Mutating a minibinder against a DUF6950 family protein

The target is a DUF6950 family protein from Maritalea, possibly a single domain of it: MGTGIEFEWGRHDCAHHMAKAIRARHAEHPILHYLHEYEDEQSAKALLKRIGGLCTLLATHFEEISPLSARDGDIGVISAKGLEAGCVVRNGRAVGLAPFGEFILPVSRLTKAYRV

The starting binder has 69 residues: MSPETREMLRRVREYQNRKVEELARKGLSEEEKEELFRYFDALLAISAGGISEEEAERILRRMAEKLNQ

Predicted starting complex, target first:
């Protein structure tokens, strides 16, 4: 099911993947402005560190919901050992783009979810 | 990252995606889901760069060996 999109910080990354879903509901949502504040891995990590992490950023802009209530178009986050991977709920699955490539996981793996 | 490590990462990622597709078609046991999640967590840790290249290679080799059964 892979799309063949190669991961590239600042162009094809987890934030841009999530942004596509956000734009589908909110063409000019303020959170999208953060896409202009980084252009590579180092600046992306620095931005997230300054903000306090991906979940902190999302909670500032969207309502946190139970992962069990997440539906197509919502944003999910998978946390493991201090790391956060952002994704979108699509066809009942959590879909995202990480440096190792596109991934799909059951929504049961989500640690947090946000209503878009 | 060495060419061999990149190839192992590619193989593990393809396995992960195949198992998720299998889950969508017919489901997986709880043990299979737990293994799927462990593989994902390892892939995330490796790609985030929070572990040494040597440790990443060890983890990938072990995962790739399990794929060969």

All structures and outcomes here are computed rather than measured, so every statement about binding is a prediction from a modelled interface.

1. Q: What happens when the binder takes F37M, L43F and A48L, all in helix 2? A: The predicted effect is strongly negative, and the starting design remains the incumbent. Originally, binder F37 lies against target P106 and R109, L43 against target F100, and A48 against target L83, with a backbone hydrogen bond to target K45. The candidate cannot be placed reliably, so its contacts are unknown. Larger side chains at 43 and 48 may crowd the interface, but no mutation is isolated.

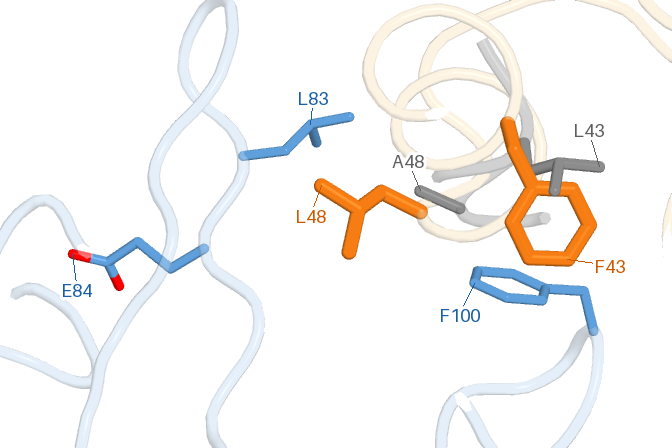
Binder A48L and L43F, laid onto the earlier pose near target L83, E84 and F100, with old side chains gray, new ones orange and target residues blue. Only one of the repeated predictions is pictured each time, with dashes for its possible hydrogen bonds; the description keeps to bonds found in a majority of the models.

2. Q: How does a candidate with A24L in helix 1, F37D in helix 2 and A64I in helix 3 compare? A: It comes out ahead in the prediction and becomes the incumbent. L24 rests against target R93, which alanine hardly reached. D37 trades the ring's packing for a salt bridge with target R109, while position 64 stays off the interface. Binder L9 also gains target F100 and binder N17 hydrogen-bonds to the target E102 backbone, though binder L44 loses target A85. Better matching of both arginines plausibly helps, but the credit is shared.

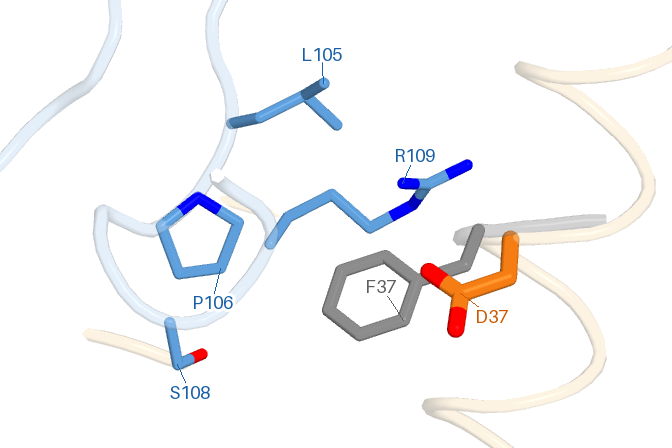
Binder F37D with target L105, P106, S108 and R109.

3. Q: What do D41F, L43K and L44M do to helix 2? A: The modelled interface deteriorates, and the incumbent stays. F41 spreads over target I78, S79, A80 and R109 but gives up aspartate's salt bridge to R109. K43 still touches target F100, now bringing a charge beside that ring, and M44 moves from target L83 to F100. Binder D37 adds packing on R109, while binder V20, F40 and A48 each lose a contact. The added nonpolar surface apparently fails to repay these losses.

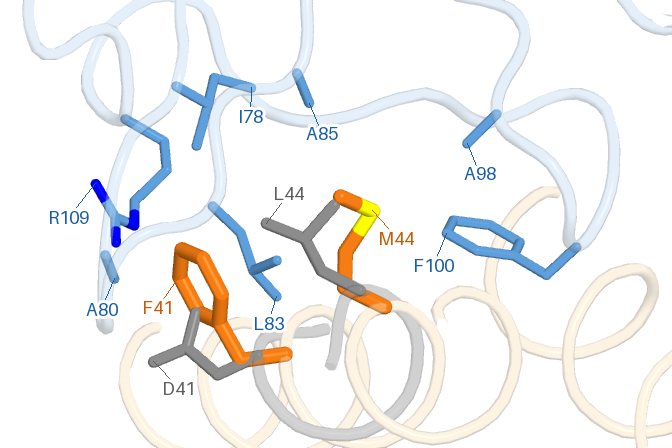
Binder L44M and D41F with target I78, A80, L83, A85, F100 and R109.

4. Q: How does the pair D37L and L43I, in helix 2, fare? A: It is far inferior by the score and is dropped. The incumbent's D37 pairs with target R109 and its L43 meets target F100; the candidate has no dependable pose. Leucine cannot form the salt bridge, and isoleucine branches closer to the backbone than leucine, which may spoil the fit at 43. Either could contribute.

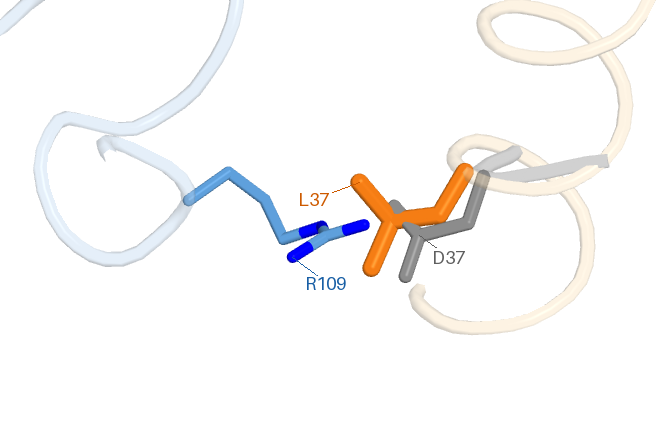
Binder D37L with target R109.

5. Q: What follows from L9W and V20L in helix 1, with L44I in helix 2? A: The combination is predicted to be highly deleterious, so nothing carries forward. In the incumbent, L9 touches target F100, V20 sits on the target strand at I104, L105 and P106, and L44 touches target L83. No trustworthy arrangement emerges for the candidate. All the replacements are hydrophobic, which suggests that size and shape matter here too.

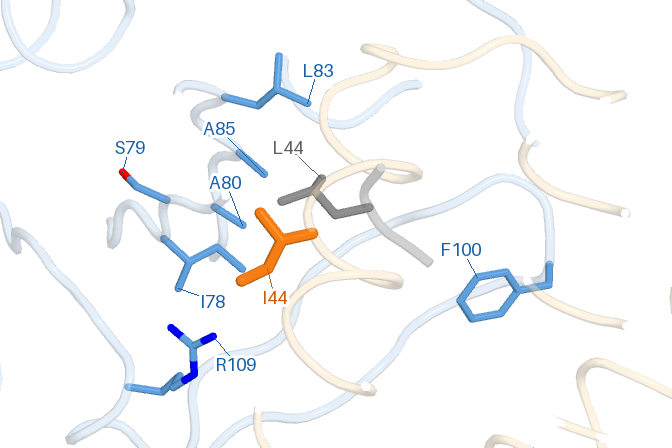
Binder L44I with target I78, A80, L83, A85, F100 and R109.

6. Q: What is the effect of L24Q in helix 1 and A48R in helix 2? A: The candidate comes out behind in the prediction and is set aside. Q24 keeps leucine's contact with target R93 and adds a hydrogen bond to it. R48 still meets target L83, but the backbone hydrogen bond to target K45 disappears. A positive charge near that lysine may be unfavorable, or glutamine may cover R93 less well.

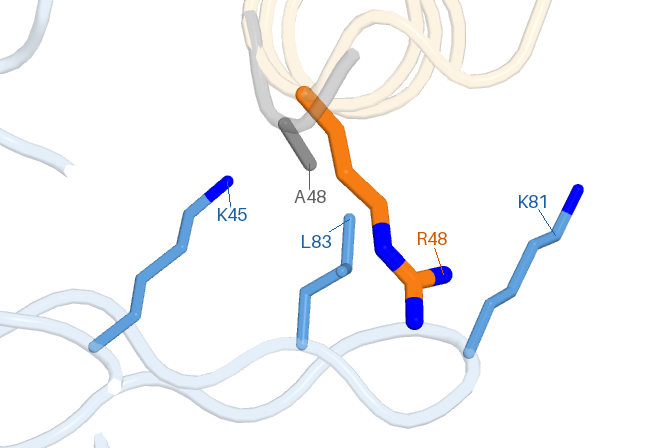
Binder A48R with target K45, K81 and L83.

7. Q: Where do L9Y and R13M in helix 1, plus F40M in helix 2, leave the design? A: The modelled interface deteriorates sharply, and the incumbent holds. Y9 stays on target F100, but M13 lacks arginine's hydrogen bond to the F100 backbone and touches target F103 instead. F40 had nestled among target I78, F100, F103 and L105; M40 lies on L105, P106 and R109. The binder shifts, making new contacts through M1 and Q16 while losing some through N17, L43 and L44. R13 and F40 may together hold the helices in register.

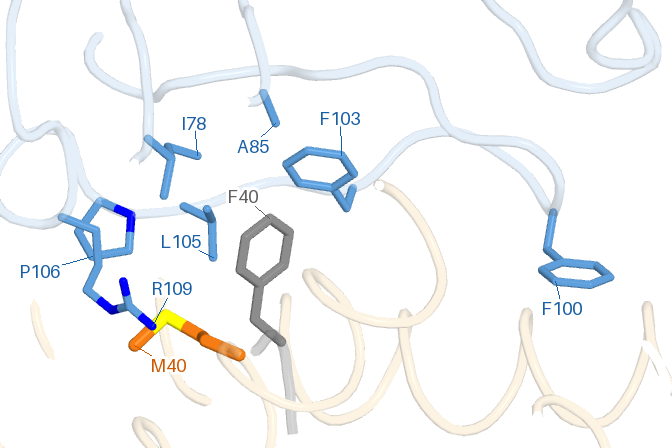
Binder F40M with target I78, F100, F103, L105, P106 and R109.

8. Q: How does helix 1 respond to E21G and L24E? A: The predicted effect is negative by a wide margin, and both mutations are discarded. Binder E21 had a salt bridge with target R93, which glycine scarcely approaches. E24 takes over the charge pairing in place of leucine's packing. Moving the acid thus seems a poor substitute for having both kinds of contact, and glycine may also loosen the helix.

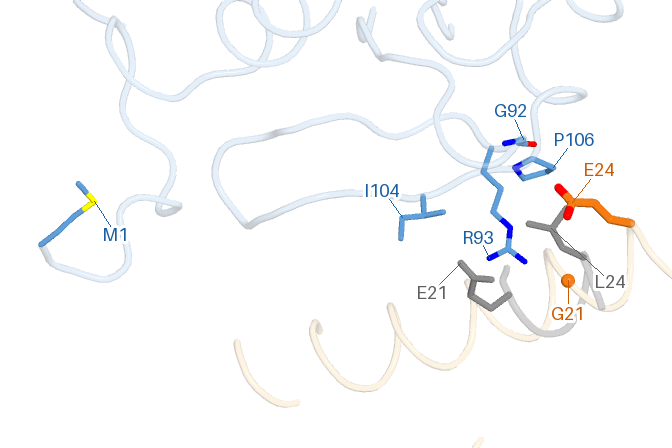
Binder L24E and E21G with target G92, R93, I104 and P106.

9. Q: What comes of E21V in helix 1 and D41S in helix 2? A: The candidate is inferior by the score, leaving the incumbent in place. Both positions lose salt bridges, 21 with target R93 and 41 with target R109. V21 only grazes R93 and target I104, and S41 is similarly loose near target A80 and K81. Binder L24 and L28 gain target P106, and binder L44 gains target F100, but this packing seems not to make up for the charge pairs.

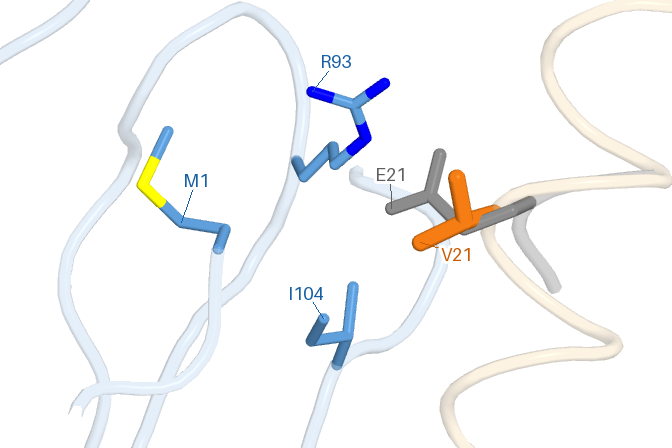
Binder E21V with target M1, R93 and I104.

10. Q: What results from V20I in helix 1 and D41E in helix 2? A: The pair is predicted to be deleterious and is not kept. I20 touches the same target residues as valine: I104, L105 and P106. The longer E41 leaves target R109, pairing with target K81 and resting on A80. The acid's reach may matter as well as its charge, although extra bulk at 20 could also be responsible.

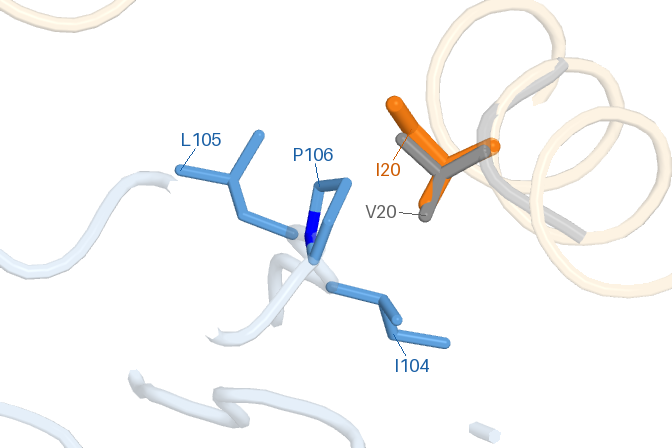
Binder V20I with target I104, L105 and P106.

11. Q: How do Q16R and E21D in helix 1 fare alongside L43F in helix 2? A: They come out far behind in the prediction, and the incumbent is unchanged. Beforehand, Q16 brushes target L105, E21 pairs with target R93, and L43 meets target F100. Afterwards the binder's position is too uncertain to read contacts. Aspartate may be too short for R93. L43F also appears in candidate 1, with a similar result, making it a suspect without isolating it.

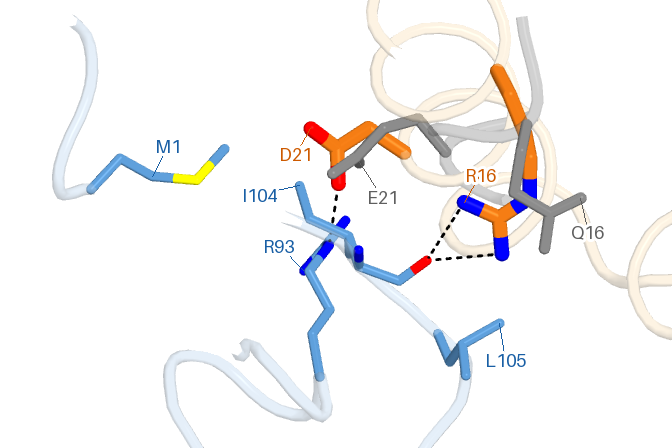
Binder E21D and Q16R with target M1, R93, I104 and L105.

12. Q: What about L9M, Y39M and L67I, in helices 1, 2 and 3 respectively? A: The modelled interface improves, and this candidate becomes the incumbent. M9 lies on target F100 as leucine did, and positions 39 and 67 have no lasting target contact before or after. Binder D37 adds packing on target R109 and binder L44 regains target A85, while binder F40 loses target I78. Flexible methionine may suit the ring, or the helices may settle differently; the contacts do not decide.

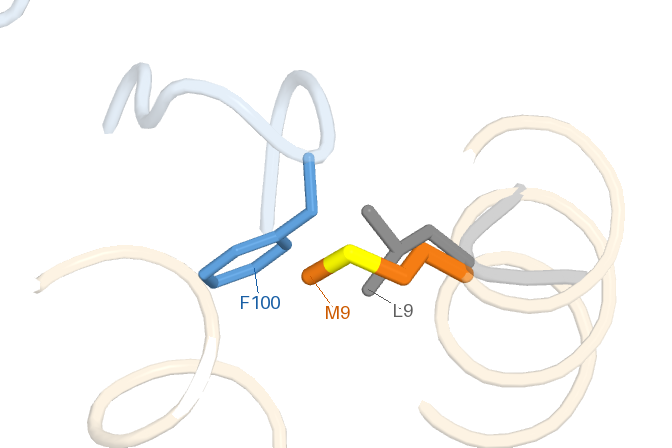
Binder L9M with target F100.

13. Q: What do Q16L, A45I and M63Y, again in helices 1, 2 and 3, change? A: The set is predicted to be roughly neutral and is not adopted. Position 16 loses its faint touch on target L105, and 63 remains away from the target. Binder I45 reaches target K81 and L83, where alanine only skimmed L83, but binder A48 loses its backbone hydrogen bond to target K45. Gain and loss may cancel.

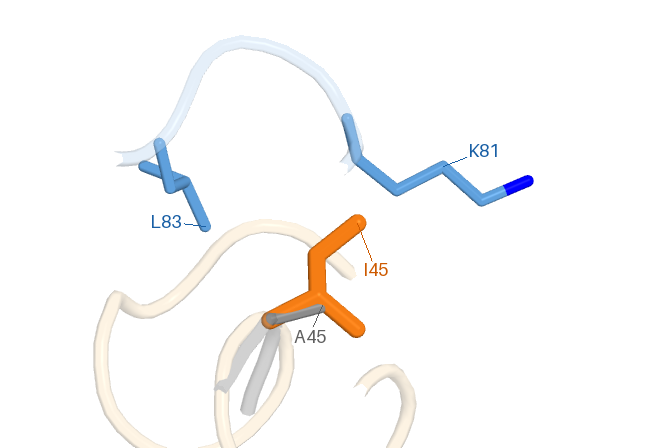
Binder A45I with target K81 and L83.

14. Q: How does Q16L perform with T5I, also in helix 1? A: The candidate is superior by the score and takes over as incumbent. The contacts do not explain why: position 5 has no stable target partner either way, and L16 brushes target L105 just as glutamine did. An effect on the binder's own helix is possible. Since Q16L also belongs to the neutral candidate 13, it cannot be credited alone.

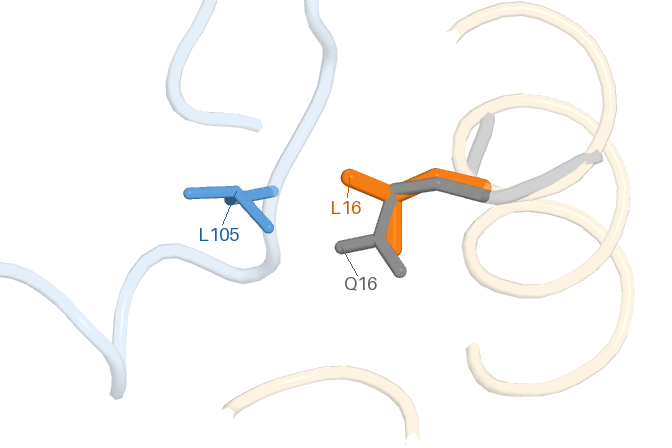
Binder Q16L with target L105.

15. Q: What is the result of M9L in helix 1 with D37T in helix 2? A: The predicted effect is negative, so M9 and D37 stay. L9 retains the contact with target F100. T37 still lies against target R109 but offers a hydrogen bond in place of the salt bridge, and binder R13 gains a hydrogen bond to the target E102 backbone. A neutral hydroxyl probably complements arginine less well than an acid, though the reversion at 9 may contribute.

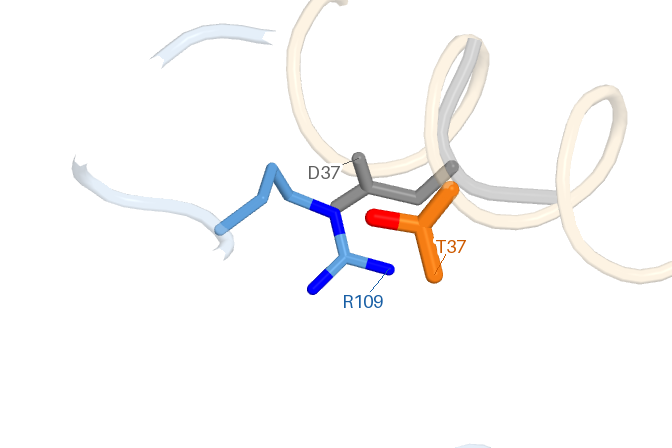
Binder D37T with target R109.

16. Q: What happens with V20L and L24A in helix 1? A: The candidate comes out far behind in the prediction and is rejected. L20 keeps valine's partners, target I104, L105 and P106, whereas A24 largely loses leucine's contact with target R93. Binder N17 also stops packing against target F103 and I104, and binder E21 against R93. A larger residue at 20 may lift the helix off the strand while a smaller one at 24 removes support.

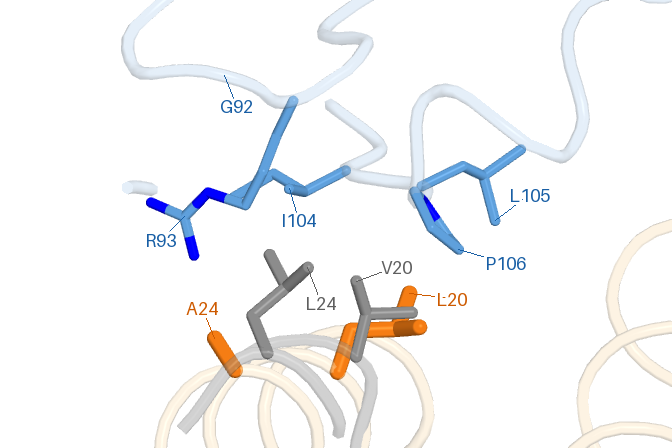
Binder V20L and L24A with target G92, R93, I104, L105 and P106.

The best design overall is candidate 14, carrying T5I, L9M, Q16L, A24L, F37D, Y39M, A64I and L67I. It is far superior to the start by the score, and its interface is modelled with confidence.

Its sequence is: MSPEIREMMRRVREYLNRKVEELLRKGLSEEEKEELDRMFDALLAISAGGISEEEAERILRRMIEKINQ

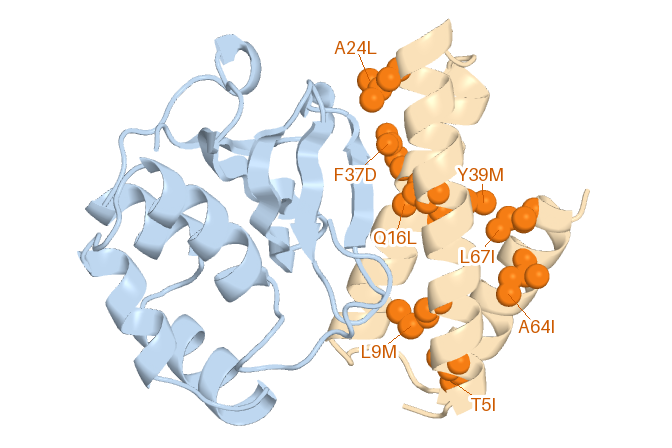
The whole final complex, with the target pale blue, the binder pale orange and side chains that differ from the start as orange spheres.

The predictions favor a binder that covers the target's P99 to P106 loop and strand and supplies acids to the nearby arginines. Nonpolar binder residues M9, F40 and L43 surround target F100, with aromatic F40 also reaching F103 and L105. Compact V20 fits against target I104 to P106, L23 meets P106, and L44 and small A48 cover target L83. Binder R13 and N17 add hydrogen bonds to the target backbone. Target R93 is best served by glutamate at binder position 21 with leucine at 24, and target R109 by aspartates at 37 and 41.

Although the mutations come in groups, the predictions argue against removing those acids or changing their length, enlarging positions 20 and 48, putting aromatics at 9, or replacing R13, F40, L43 or L44. Retaining a contact or adding a hydrogen bond does not by itself ensure a better predicted interface.